Mutations in a minibinder designed against a Streptomycetaceae flavin reductase-like protein

The target was an NADPH-dependent FMN reductase-like domain-containing protein from Streptomycetaceae.

Target sequence: MVLGLGGSTRKGSWAELLLRKALLTARDAGMKPQMYSLGSKDLPVFRDSHLTDPPPEVAELLAKVRQADAVVFSSPVYHGTIAGALKNAVDHLQALGQDEQPWLTGKVAGLMAVGGTPIGGANAISAMDHFCRALRVTTVPTAVIAGQGFLAQDGSFSDETVGARVARMVEELGSHARILTGREAPGA

Starting binder sequence: MTYEEYNKTPASIKMAVENVLFDLEQEVDVDKMSVEELYEAFKEMYPKEMFDLSIEEFEKYLKEVR

A model of the two together, with the target as the first chain:
Amino acid sequence: MVLGLGGSTRKGSWAELLLRKALLTARDAGMKPQMYSLGSKDLPVFRDSHLTDPPPEVAELLAKVRQADAVVFSSPVYHGTIAGALKNAVDHLQALGQDEQPWLTGKVAGLMAVGGTPIGGANAISAMDHFCRALRVTTVPTAVIAGQGFLAQDGSFSDETVGARVARMVEELGSHARILTGREAPGA
Amino acid sequence: MTYEEYNKTPASIKMAVENVLFDLEQEVDVDKMSVEELYEAFKEMYPKEMFDLSIEEFEKYLKEVR
């Protein structure tokens, strides 16, 4: 199971589109994707009461994370870092702290950022690396940094470098998740 | 092209329909769901501001991605 977690409160943003495309790439590679869209869900600002009484949107997030072997994060670059909506979703993962494998222990992560500059994208990836370390998840080596307009009207990647890095990140997610879970490669 | 403009293209709509299918198939057998059930799931996942499809338009795209 690969969970895509991303976007922003802007509905159908480029970060959400990149996430959808990465998850379709994962499905085509034989993985089982699910998506949690920050633009489609009204995820409340984290507060301690949610640890004992999670609203439905929070409960859905937690259930999807618990089932996932891998998580793909996708964020726009806002003010030199990730979207506040993504950081808020990450804050809700505190509820997993009492699990047998707390937070994101035993999973792998892929990181993607959409921004207007390479430096902004790299800073957003670095911010995600920091919270991944705190959540005990291993990140795969290939990260994706994209400018806007990476898709052609037919749905193919118009930016071939972005497309190649998405494919490589997905391949790494599959191989690293199999190592950590002991599951065999699908259909190979 | 803005993301709002891109989301009006057939390619973006097909990706969203495919996304609903792969998300649901982790929980249920989507091949046993009616068009009406799939359409309700699509509307739950994607607000009208993002995709404003009639059930007939949704069914058209559904046939294209299956």

All structures and changes in binding described here were computed, and none was measured experimentally.

Candidate 1. The predicted outcome of A11V/P47S for engagement of the target was a loss. The mutations enlarged a side chain in binder helix 2 and removed a rigid loop proline. Neither this variant nor the starting design could be placed reliably on the target, so contacts offered no explanation. The starting design remained the baseline.

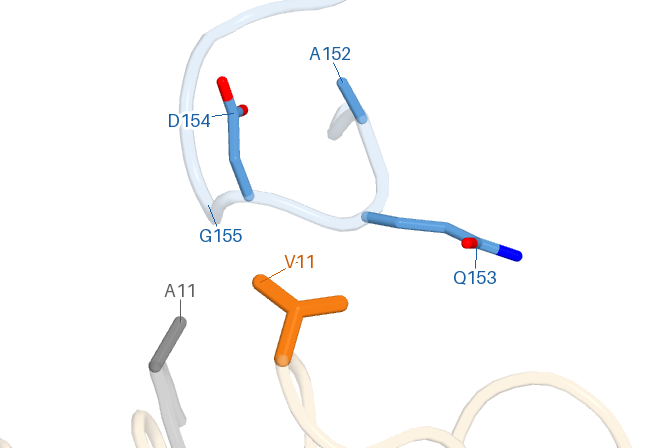
A11V near target A152, Q153, D154 and G155, with the old side chain gray, the new one orange and target residues blue. Only one of the repeated predictions is pictured each time, with dashes for its possible hydrogen bonds; only those that persist from model to model count as bonds in the text.

Candidate 2. With M45K/M50E, the binder was predicted to bind the target more readily, and a defined pose emerged. In a binder loop, E50 lay against target K11 and G12 and formed a salt bridge with target R20, despite the like charge of target E16 nearby. K45, in helix 3, made a backbone hydrogen bond to target S40. An acid facing a basic patch plausibly helped fix the pose, although neither mutation was tested alone. This variant became the baseline.

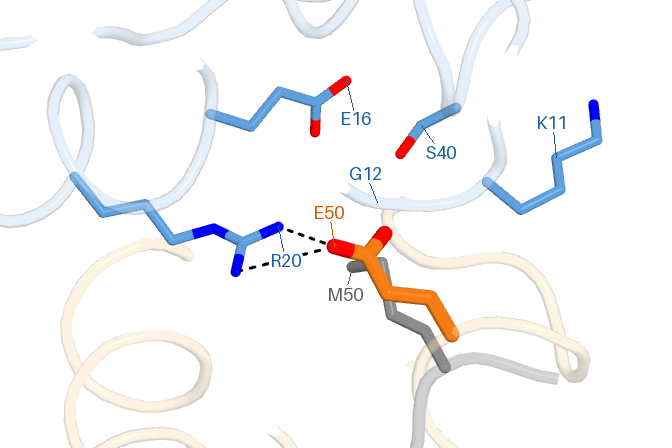
M50E with target K11, G12, E16, R20 and S40.

Candidate 3. The F22L/Y46N variant probably bound less strongly, according to the prediction. In helix 2, F22 had covered target L23, L24, R27, P33 and Q34, whereas leucine reached only R27 and P33. Loop residue Y46 had grazed target R20 and S40, and asparagine made no lasting contact. Binder T9 and M15 gained contacts, but helix 1 lost the salt bridge from E4 to target R10 and the hold of Y6 on target A152. Any of these losses could have contributed. The baseline was kept.

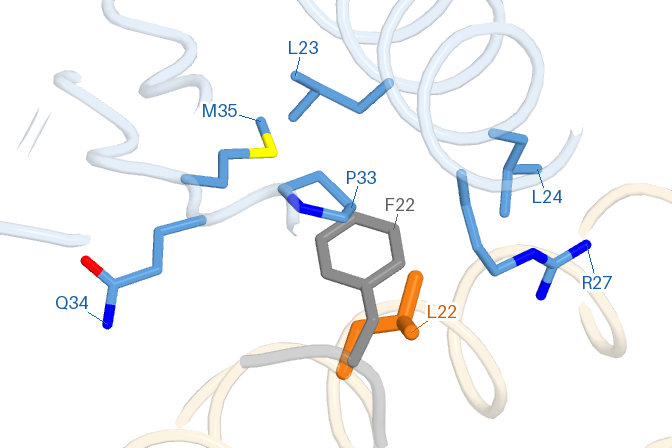
F22L with target L23, L24, R27, P33, Q34 and M35.

Candidate 4. The computed outcome of Y3F/Q26N was a large improvement. In helix 1, F3 lacked the tyrosine hydroxyl but rested on the same target residues, G12, S13, W14 and L17. In helix 2, the shorter N26 kept the hydrogen bond to the backbone of target P33 and the contact with Q34, while exchanging target K32 for M1. Binder M15 lost contact with target L17. These small shifts did not explain so large a gain. Both mutations entered the baseline.

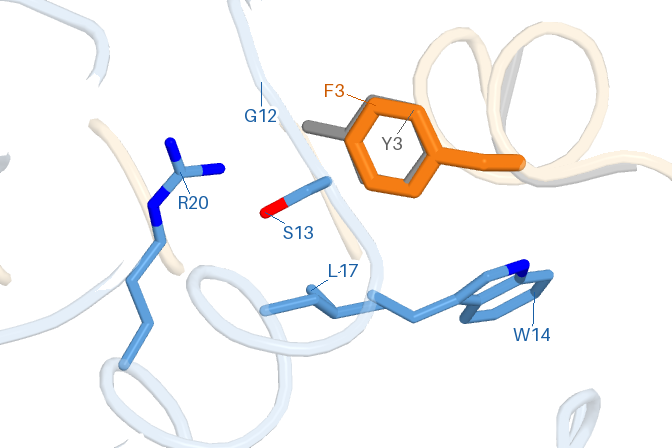
Y3F with target G12, S13, W14, L17 and R20.

Candidate 5. Carrying E18P/E49R, the binder was expected to bind far less readily. E18 had touched target L24 and formed a salt bridge with R27, and loop residue E49 had lain against target K11. The variant had no dependable pose. Proline removed the acid and probably distorted helix 2, while arginine may have been repelled by the target lysine. Neither mutation was retained.

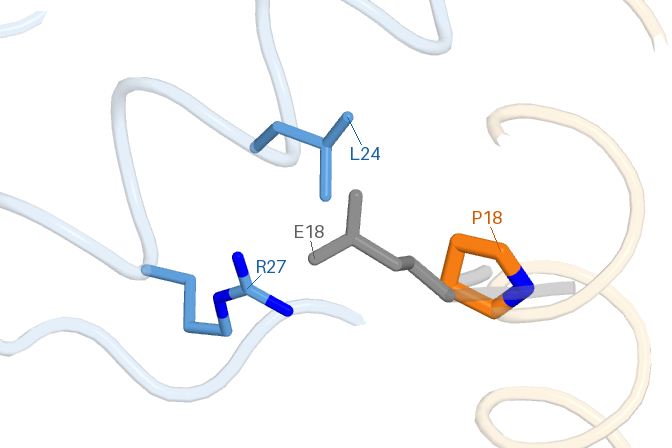
E18P with target L24 and R27.

Candidate 6. The M15E/P47S variant was modelled as binding much less strongly. In helix 2, M15 had contacted target K21, L24, L151 and G155. Glutamate formed salt bridges with target R20 and K21 but no longer reached L151 or G155. P47 had sat against target K11 and S40, whereas serine only brushed K11. Binder Y6, T9 and S12 made new contacts, but E4 lost target R10, and Y6 lost target W14 and its hydrogen bond to A152. The new salt bridges apparently could not offset the cost of burying a charge or loosening the loop. The baseline stood.

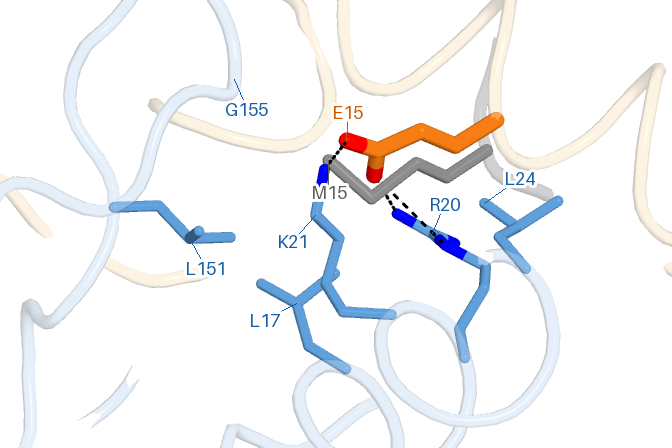
M15E with target L17, R20, K21, L24, L151 and G155.

Candidate 7. For M15L/D23E, the predicted outcome was an improvement. L15 also gave up target L151 and G155, but offered a nonpolar surface to L24 and the aliphatic stems of R20 and K21. Further along helix 2, E23 kept the aspartate's hydrogen bond to the backbone of target M35, and its extra methylene apparently allowed contact with Q34 and a salt bridge with K64. Binder N19 gained a hydrogen bond to the backbone of target R20, N26 regained target K32, and F22 traded target Q34 for R27. The pair was carried into the baseline together.

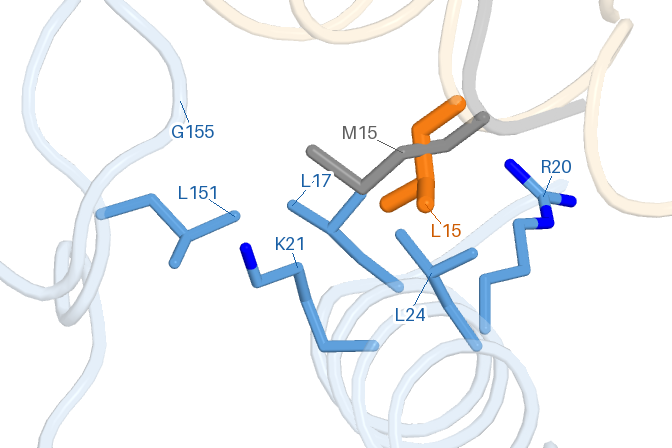
M15L with target L17, R20, K21, L24, L151 and G155.

Candidate 8. With N19M/F22V, the binder was predicted to bind about as readily as before. M19 gave up the asparagine's contact and hydrogen bond with target R20 and settled against L23, L24 and P33. V22 kept target L24, R27 and P33 but lost L23, so methionine may have filled space vacated by the ring. Binder K45 gained a hydrogen bond to the backbone of target M35 but approached the like-charged K64, which lost its salt bridge with binder E23. The baseline was unchanged.

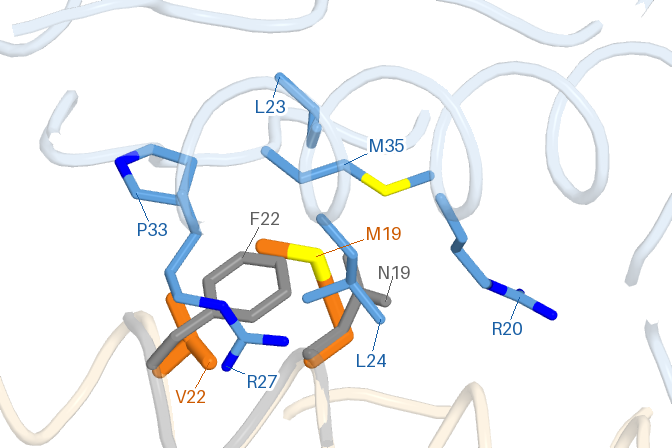
F22V and N19M with target R20, L23, L24, R27, P33 and M35.

Candidate 9. The Y6N/E23W variant was expected to bind far less strongly. Y6 had nestled among target W14, L17, L151 and A152, with a hydrogen bond to the A152 backbone. No reliable pose remained. Asparagine was probably too small and polar for that hydrophobic site, and tryptophan could not reproduce the salt bridge from E23 to target K64. Both mutations were discarded.

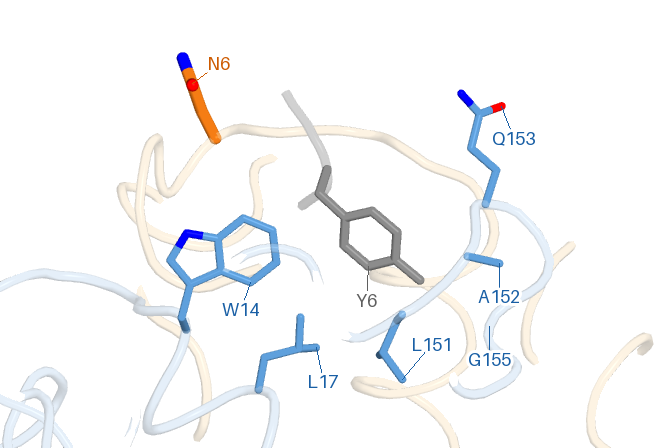
Y6N, superposed on the baseline pose, with target W14, L17, L151, A152, Q153 and G155.

Candidate 10. The modelled outcome of A11I/E23R was a large loss, and the binder's position became uncertain. A11 had lain against target D154, where a bulky, branched side chain may not have fitted. Arginine replaced the acid that had paired with target K64, probably turning attraction into repulsion. The baseline was retained.

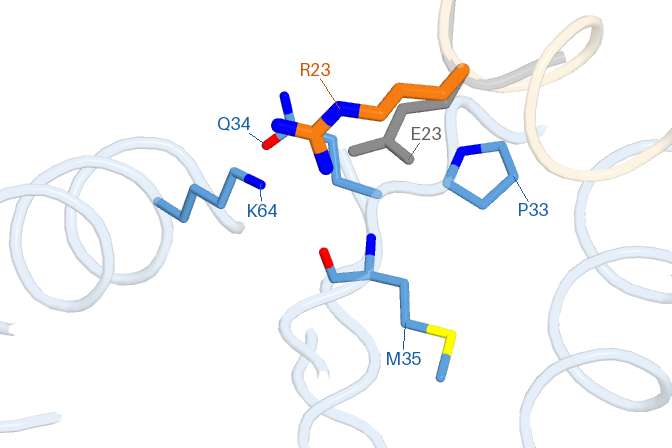
E23R, superposed on the baseline pose, with target P33, Q34, M35 and K64.

Candidate 11. Bearing S12P/E23F, the binder was computed to bind much less readily, and it could not be placed with confidence. S12 had only skimmed target L17, but proline could have strained helix 2. Phenylalanine offered neither a charge for target K64 nor a side-chain hydrogen bond for the M35 backbone. Neither mutation was carried forward.

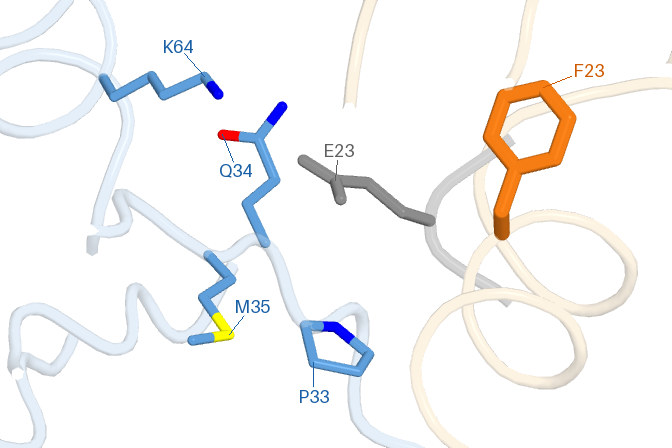
E23F, superposed on the baseline pose, with target P33, Q34, M35 and K64.

Candidate 12. The L15F/N26Y variant was predicted to bind far less strongly. L15 had fitted against target R20, K21 and L24, while N26 had touched target M1 and K32 and hydrogen-bonded to the P33 backbone. No well-defined complex was obtained, perhaps because one or both rings crowded helix 2 away from the target. The baseline stayed in place.

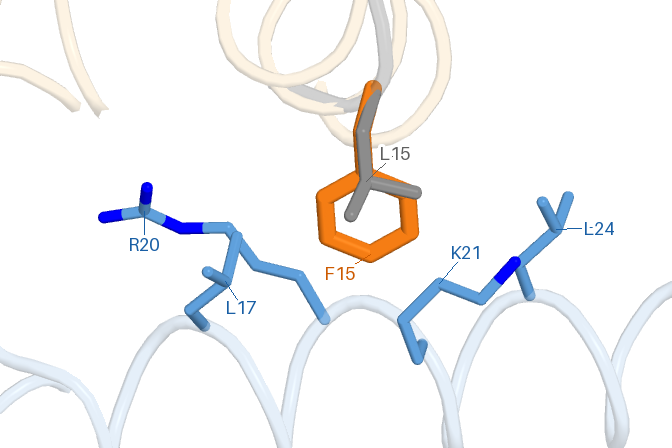
L15F, superposed on the baseline pose, with target L17, R20, K21 and L24.

Candidate 13. The expected outcome of F3I/L15W was a large loss, with no trustworthy pose. Isoleucine may have been a poor substitute for the flat ring that had covered target G12, S13, W14 and L17. Tryptophan, like phenylalanine, may have been too bulky for the space beside target R20, K21 and L24. The variant was set aside.

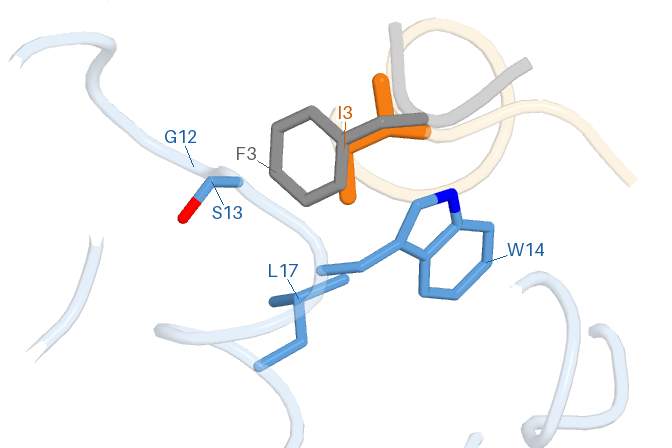
F3I with target G12, S13, W14 and L17.

Candidate 14. With E4Y/F22E, the binder was modelled as binding far less readily, and its placement was unresolved. Tyrosine removed the acid that had paired with target R10. Glutamate put a charge where F22 had covered target L23, L24, R27 and P33, a largely nonpolar patch that was probably unsuited to it despite the arginine. The baseline did not change.

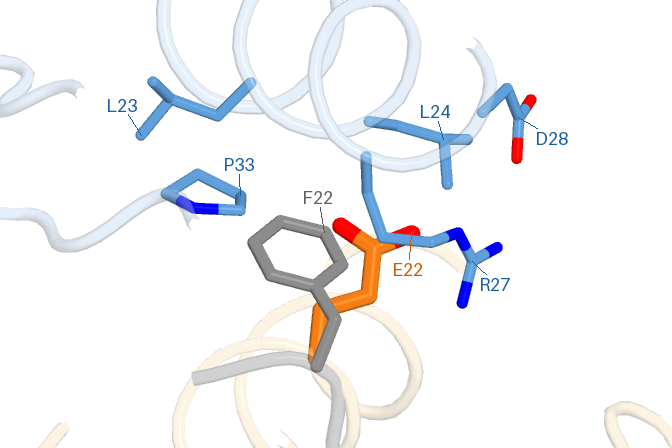
F22E, superposed on the baseline pose, with target L23, L24, R27, D28 and P33.

Candidate 15. The Y6F/Y46P variant was computed to bind much less strongly. F6 kept the tyrosine's packing partners and added target G155, but lost the hydrogen bond to the A152 backbone. P46 lost the contact that Y46 had made with target R20. Binder K45 and P47 also let go of target S40, and N19 lost its hydrogen bond to target R20. The missing hydroxyl, a reshaped loop or both could have been responsible. Neither mutation was kept.

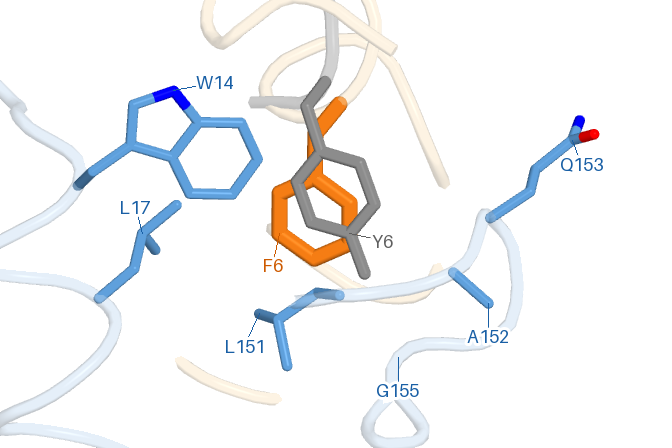
Y6F with target W14, L17, L151, A152, Q153 and G155.

The best design overall was candidate 7, which carried Y3F/M15L/D23E/Q26N/M45K/M50E. It had a confidently modelled interface and was predicted to bind far better than the starting design.

Final binder sequence: MTFEEYNKTPASIKLAVENVLFELENEVDVDKMSVEELYEAFKEKYPKEEFDLSIEEFEKYLKEVR

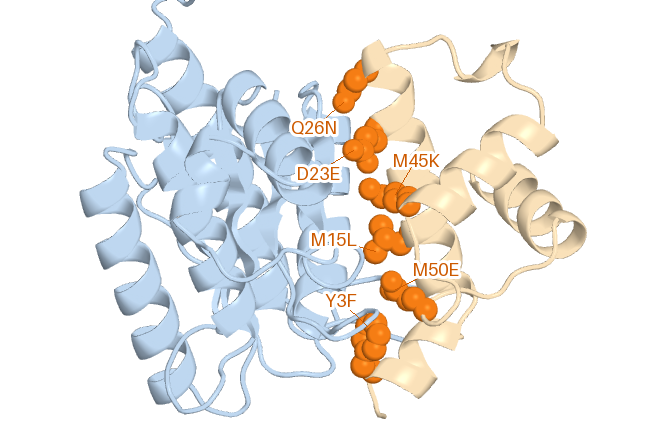
The final complex, with the target pale blue, the binder pale orange and side chains that differ from the start shown as orange spheres.

Because mutations were made in pairs, the preferences of single positions remained inferences. In binder helix 1, the predictions favored phenylalanine at position 3 over target G12, S13, W14 and L17, an acid at 4 for target R10, and tyrosine at 6 to fill the site by target W14 and L151 and hydrogen-bond to A152.

In helix 2, they favored a medium aliphatic residue at position 15 and nonpolar cover of target L23, L24 and P33, supplied about equally well by F22 or by M19 with V22. They also favored glutamate at 23 for the target M35 backbone and K64, and a compact amide at 26 for the P33 backbone. Beyond that helix, the preferred arrangement held K45, Y46 and P47 near target S40, R20 and K11, with E49 and E50 facing the basic patch of K11 and R20.

The predictions weighed against variants with new prolines in helix 2 or at 46, larger residues at 11, rings at 15, 23 or 26, acids at 15 or 22, and arginine at 23 or 49, as well as those that replaced Y6 or P47.